A tyrosine on one of the target's helices lies among the residues of the binding site, offering both an aromatic ring and a hydroxyl group. The target is a helix-turn-helix domain-containing protein, possibly a single domain of it, and its partner is an 87-residue minibinder. All structures and binding outcomes here are computed, and none is measured.

Target sequence: MEPRFLLLSDVATELNVSDSQVYHMVRSGELPAIKIGGRGQWRVERARLEEYIAQKYAETSDWVRDNPLVDRDPE

Starting binder: MSREEAERLASELYDMGFSLIDIPMNVAELPVEEKGEAFLEELDEALKANKEASEEEKAKAKEIAELLVDNGMIEVLLAVLERKLSQ

Predicted starting complex, target first:
């Protein structure tokens, strides 16, 4: 089955973004992540990734609403 | 080994195109005496998971990392990787 906790490299693959983008998302706190294990290794819980995606859908919807395609006759 | 040589090797490792994000993120806060071994362990895991690269490419990546660690350059290696990731 799908793992509940993802490596940061797995997040990059699933979102189809660069490693640098994931680095910035995690370091800024935009994407919540945790440290687990004896060495404090970074992981992203799948549920948090899904919440992040839902947030991005909402933000994008708001942006689209606020920036409509303009189709008007010149005056 | 000079810092400049170590930086070139670290950049070469990064430029090989393996996804290395997990390694500096997971190693950076360890005590310095543990970082080298931890880096090599994390690298082995990443290379094993990679299905695209040839065994020759994987061996080269490991060789570069081992050379840097064995020459006491783990902090230089991590600094280069973190700089590349932060761009």
């Amino acid at each position: 089955m799908e793992p509940r906790f993802l490596l940061l490299s797995d997040v990059a693959t699933e979102l189809n973004v660069s490693d640098s983008q994931v680095y910035h998302m995690v370091r800024s706190g935009e994407l919540p992540a945790i440290k687990i294990g004896g060495r404090g290794q970074w992981r992203v819980e799948r549920a948090r990734l899904e919440e992040y995606i839902a947030q991005k859908y909402a933000e994008t919807s708001d942006w689209v609403r606020d920036n409509p395609l303009v189709d008007r006759d010149p005056e | 080994m000079s810092r400049e040589e170590a930086e070139r090797l670290a950049s070469e490792l990064y430029d090989m195109g393996f996804s290395l994000i997990d390694i500096p993120m997971n190693v950076a806060e360890l005590p310095v005496e543990e970082k080298g071994e931890a880096f090599l362990e994390e690298l082995d895991e990443a290379l094993k998971a990679n299905k695209e690269a040839s065994e020759e490419e994987k061996a080269k990546a490991k060789e570069i990392a081992e050379l840097l660690v064995d020459n006491g350059m783990i902090e230089v290696l991590l600094a280069v990787l973190e700089r590349k990731l932060s761009q």

The binder's second helix lies against the target's Leu8, Tyr23 and Trp42, while its third meets the target's Arg39 and its fifth runs alongside that same Tyr23. Each step is compared with the parent sequence, the best design up to that point.

The first step puts valine in place of Ile21 and aspartate in place of Glu29. Of the parent and this variant, the better predicted binder is the variant. Valine gives up the target's Val22 but still rests against Leu8, Ser9, Asp19 and Tyr23, and aspartate preserves the salt bridge to the target's Lys35. Neither edit can be credited alone, and both are carried forward.

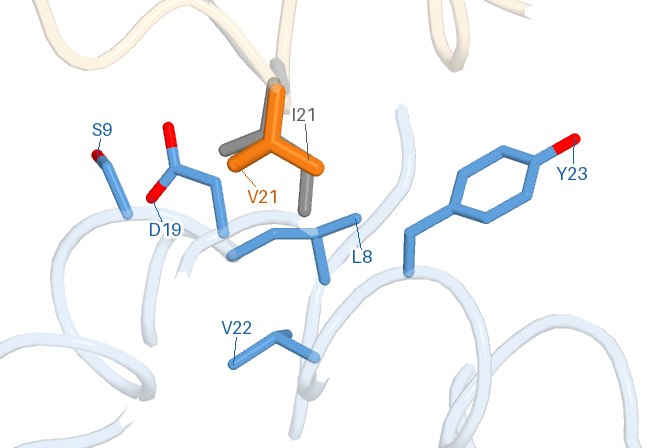
Valine in place of Ile21 near the target's Leu8, Val22 and Tyr23, with the old side chain gray, the new one orange and target residues blue. Dashes in these pictures mark polar contacts in a single prediction; the description keeps to bonds found in a majority of the models.

With arginine in place of Ser19 and glutamine in place of Asn26, the modelled grip on the target loosens greatly. Serine donates a hydrogen bond to the target's Asp19, and asparagine bonds to the backbone of its Trp42. Longer side chains may fit these spots poorly, but the variant has no reliable pose to inspect.

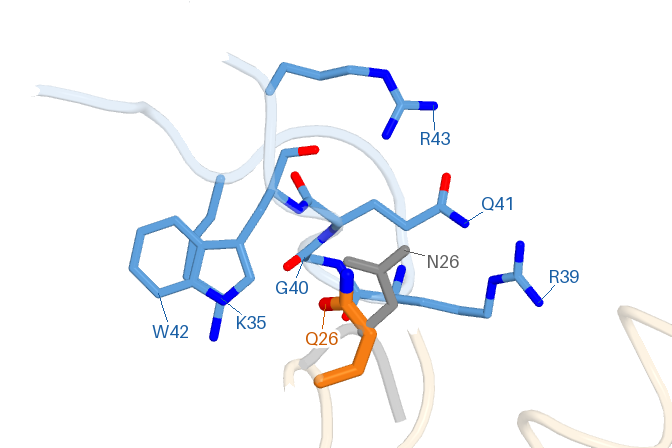
Glutamine in place of Asn26 near the target's Gln41 and Trp42.

Given phenylalanine in place of Pro24, affinity will probably increase substantially. Proline makes no lasting contact, whereas the new ring packs against the target's Tyr23. Aromatic packing, perhaps with a more regular second helix, appears to outweigh a lost hydrogen bond from the binder's Leu20 backbone to the target's Asp19. Phe24 joins the parent sequence.

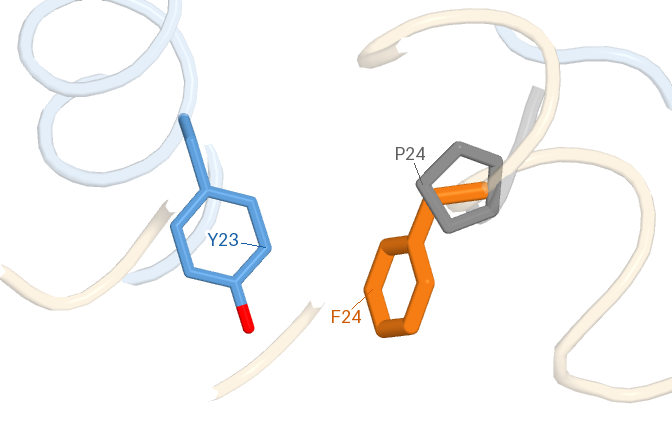
Phenylalanine in place of Pro24 beside the target's Tyr23.

The model suggests that serine in place of Leu85 leaves affinity much lower than before. Leucine lies against the target's Asp19 and Tyr23, and its backbone bonds to Ser20 and His24. The variant's placement is uncertain, but a small polar side chain presumably cannot supply that packing.

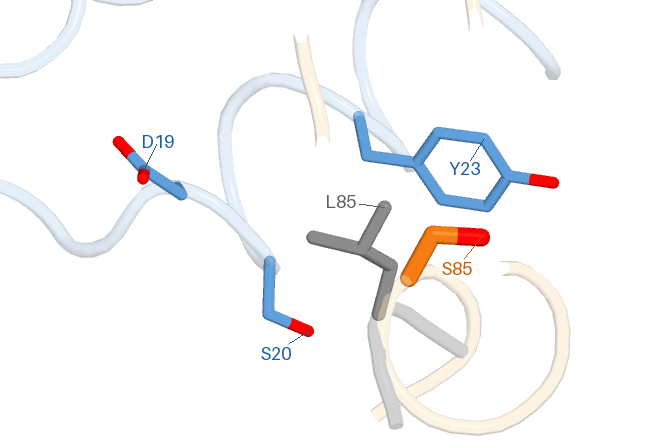
Serine in place of Leu85, overlaid on the earlier design's pose, with the target's Asp19, Ser20 and Tyr23.

Between the parent and a variant with phenylalanine in place of Leu20, the prediction favors the variant. Either side chain only grazes the target's Asp19, so the benefit may be indirect. The binder's Lys84 backbone gains a hydrogen bond to the target's Ser20, while its Leu85 loses the one to His24. Phe20 is kept.

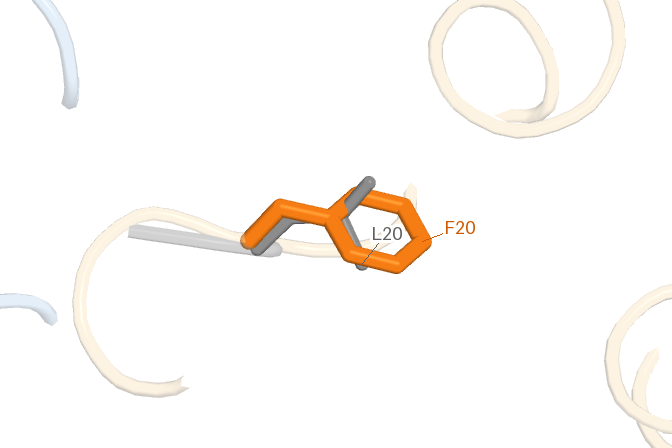
Phenylalanine in place of Leu20, with no target residue near enough to draw.

With isoleucine back in place of Val21, the computed grip neither tightens nor loosens. Isoleucine regains the target's Val22, while the binder's Met25 loses touch with the target's Arg27. This hints that Asp29 mattered more in the first step, although the surrounding sequence has since changed. The parent retains valine.

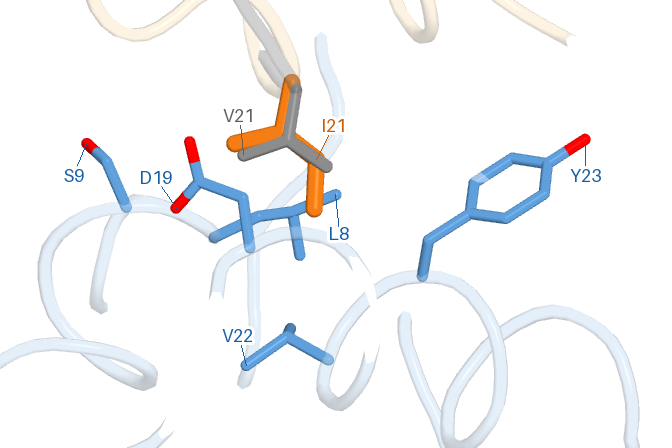
Isoleucine in place of Val21 among the target's Leu8, Val22 and Tyr23.

In the event of aspartate in place of Glu42, affinity will probably stay put. The shorter acid still pairs with the target's Arg39, but the hydrogen bond to its Gln41 disappears, as does the salt bridge from the binder's Glu41. Some of this polar network seems dispensable, and the parent stands.

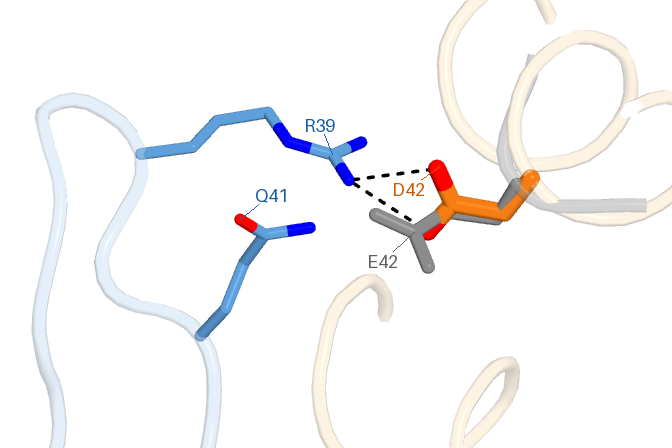
Aspartate in place of Glu42 near the target's Arg39 and Gln41.

Phenylalanine in place of Ser19, together with serine in place of Gln87, leaves predicted affinity far lower than before. The ring trades serine's hydrogen bond for packing on the target's Ser9, Ala12 and Asp19. New backbone bonds form, including one from the binder's Ser87 to the target's Ser20, but the binder's Glu82 loses its salt bridge to the target's Arg27. Bulk at position 19 may shift the binder, though the edits are not separated.

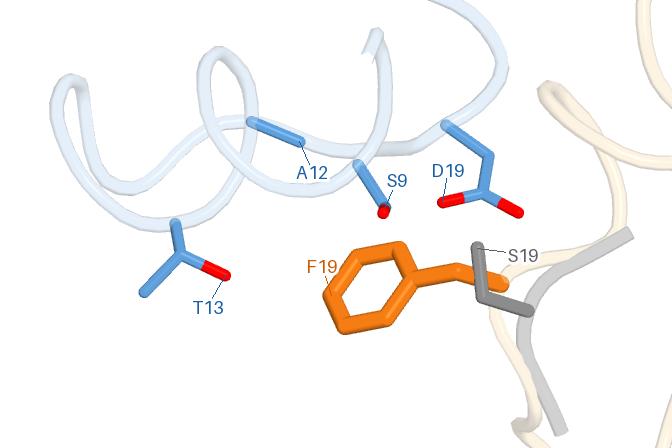
Phenylalanine in place of Ser19 near the target's Ser9, Ala12 and Asp19.

Of the parent and a variant with threonine in place of Gln87, neither is the better binder in the model. Both terminal residues merely brush the target's Ser20 and His24, so little seems to be at stake. Glutamine stays.

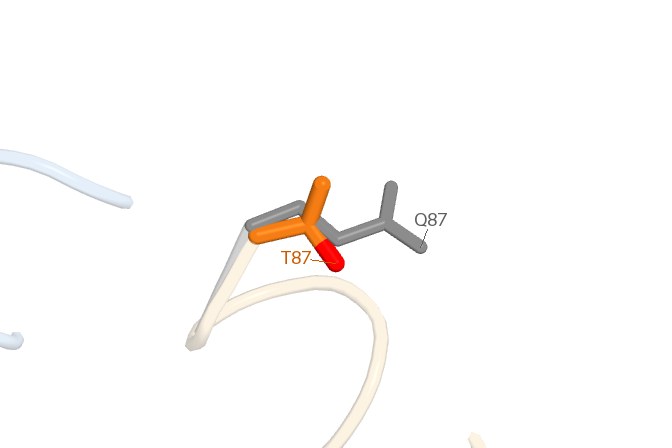
Threonine in place of Gln87, with no target residue within drawing range.

The predicted grip holds about steady with leucine in place of Val21. Leucine exchanges the target's Ser9 for Val22, and the binder's Asp22 shifts its packing from the target's Leu7 to Ser9. The patch appears to accept another branched aliphatic residue without rewarding it, and valine remains.

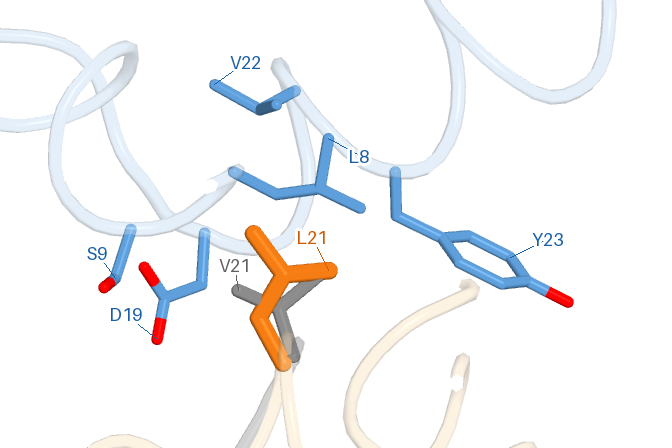
Leucine in place of Val21 near the target's Leu8, Ser9 and Val22.

With tyrosine in place of Phe24 and methionine in place of Gln87, affinity is expected to stay much the same. The ring still meets the target's Tyr23, its hydroxyl bringing no new contact, and methionine only skims the target's Ser20. Neither edit is adopted.

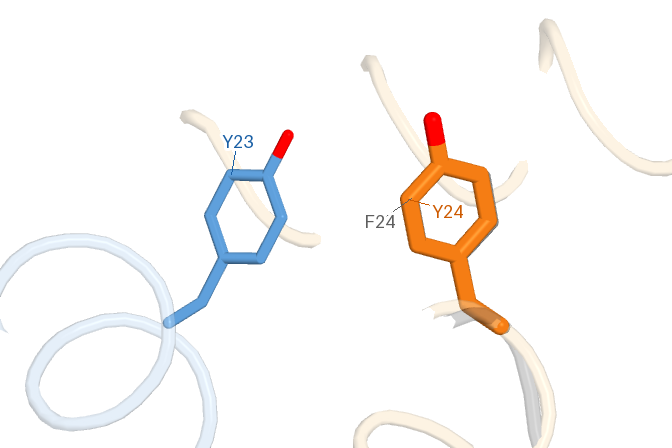
Tyrosine in place of Phe24 against the target's Tyr23.

The model suggests that alanine in place of Leu85 leaves affinity well below the parent's. As with serine, no dependable pose emerges. Since alanine is nonpolar and favors helices, the likely shared cause is the loss of leucine's bulk against the target's Asp19 and Tyr23.

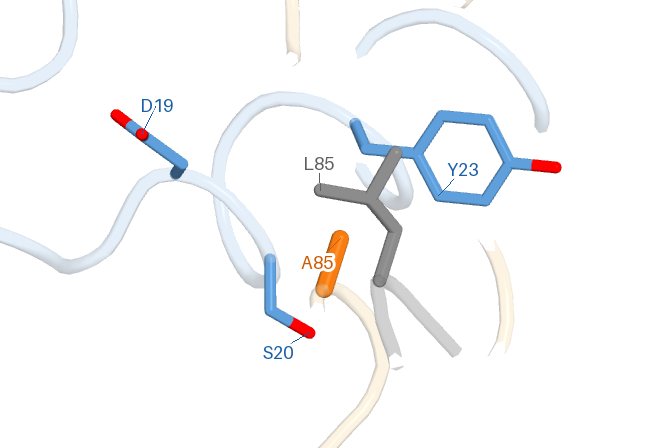
Alanine in place of Leu85 near the target's Asp19, Ser20 and Tyr23.

Set against a variant with leucine in place of Asp29, the parent is the better predicted binder. Aspartate by now has only marginal contact with the target's Lys35, as does leucine, so contacts do not explain the difference. An acid may still attract the lysine at a distance, or better suit an exposed loop.

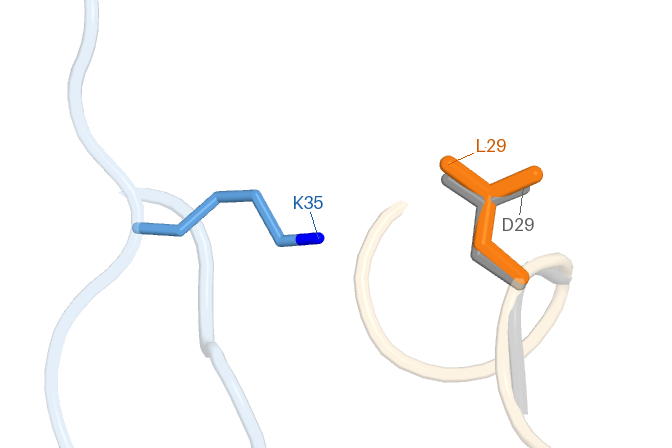
Leucine in place of Asp29 near the target's Lys35.

The modelled grip loosens sharply with methionine in place of Val21. Its contacts resemble leucine's, including the target's Val22 instead of Ser9, but the binder's Lys84 also loses its backbone bond to the target's Ser20. The long, flexible chain may seat less well than a compact, branched one, though the contacts scarcely account for so large a drop.

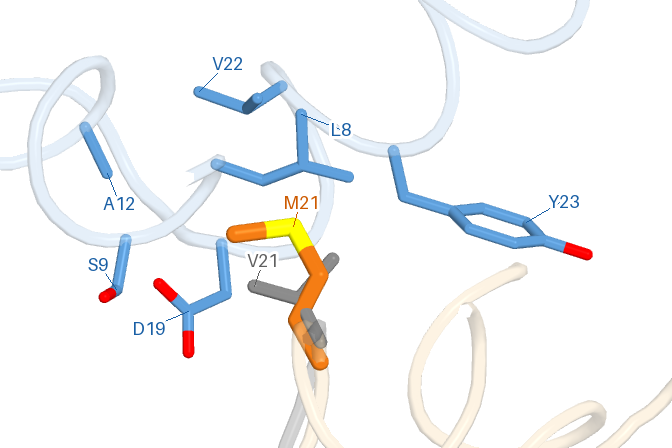
Methionine in place of Val21 among the target's Leu8, Ala12, Val22 and Tyr23.

Given phenylalanine in place of Tyr14, affinity will probably hold level. Tyrosine only just reaches the target's Ser20 and phenylalanine has no persistent contact, so the hydroxyl seems to contribute little. The parent is unchanged.

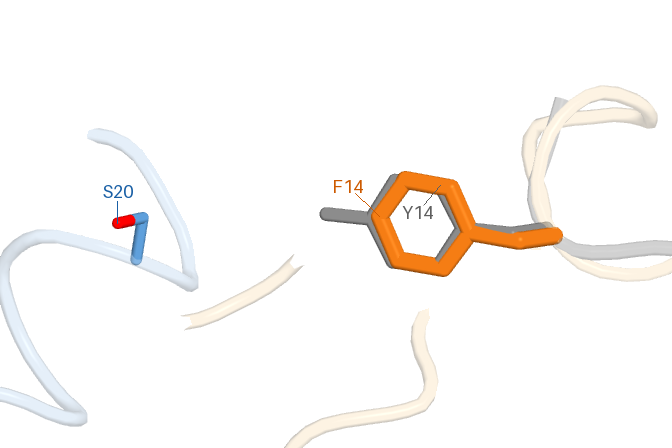
Phenylalanine in place of Tyr14 near the target's Ser20.

Phenylalanine in place of Met25 and histidine in place of Asn26 leave computed affinity far lower than before. Phenylalanine keeps methionine's contacts and adds the target's Val26. Histidine lies against the target's Arg39 and Gln41 but lacks asparagine's bond to the Trp42 backbone, and the binder's Ala38 parts from that arginine. The missing bond is a plausible cause, although crowding by either ring is also possible.

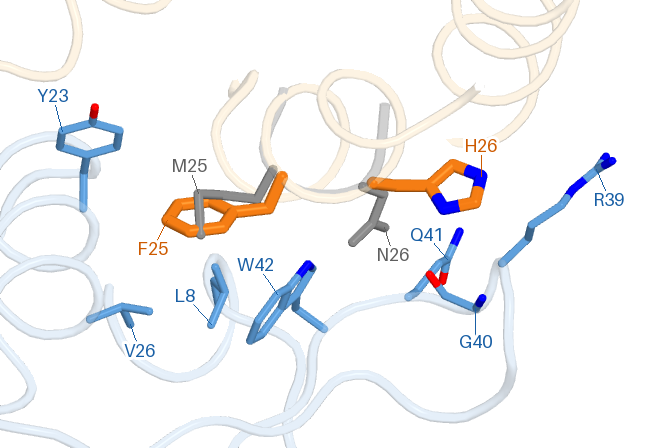
Phenylalanine in place of Met25 and histidine in place of Asn26, with the target's Leu8, Tyr23, Gln41 and Trp42.

Of the parent and a variant with tryptophan in place of Phe24 and glutamine in place of Asn26, the better predicted binder is the parent, by a wide margin. Tryptophan still packs on the target's Tyr23, but glutamine misses the Trp42 backbone. The binder's Leu30 and Ala38 lose the target's Arg39, and its Glu42 no longer bonds to the target's Gln41. Every replacement of Asn26 accompanies a large predicted loss, which implicates that position, although it is never edited alone.

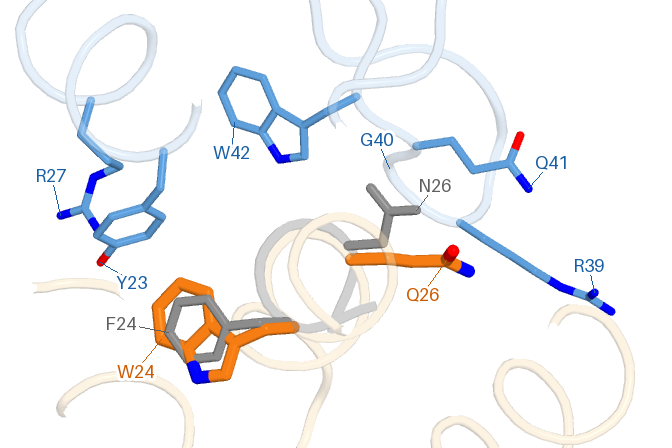
Tryptophan in place of Phe24 and glutamine in place of Asn26, with the target's Tyr23, Arg39, Gln41 and Trp42.

The best design overall carries Phe20, Val21, Phe24 and Asp29. It is predicted to bind far better than the starting sequence, through a confidently modelled interface.

Final binder: MSREEAERLASELYDMGFSFVDIFMNVADLPVEEKGEAFLEELDEALKANKEASEEEKAKAKEIAELLVDNGMIEVLLAVLERKLSQ

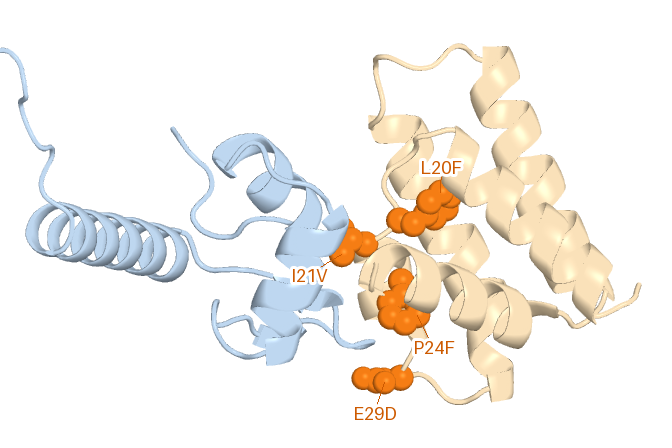
The final complex, with the target pale blue, the binder pale orange and side chains that differ from the start as orange spheres.

The predictions favor a binder that surrounds the target's Tyr23 with nonpolar side chains: phenylalanine or tyrosine at position 24, leucine at 85, and valine, isoleucine or leucine at 21. The binder's Met25, which spans the target's Leu8, Tyr23 and Trp42, is best retained, and phenylalanine at 20 seems to help indirectly.

Around this core they favor short polar residues, with Ser19 bonding to the target's Asp19 and Asn26 to its Trp42 backbone, though the evidence for both comes from paired edits. The binder's Asp22 also bonds to the target's Leu8 and Ser9, but is never varied. Acids at binder positions 29, 41, 42 and 82 complement the target's Lys35, Arg39 and Arg27, while positions 14 and 87 appear permissive. The predictions argue against shrinking Leu85, placing methionine at 21 or leucine at 29, and, more tentatively, enlarging Ser19 or Asn26.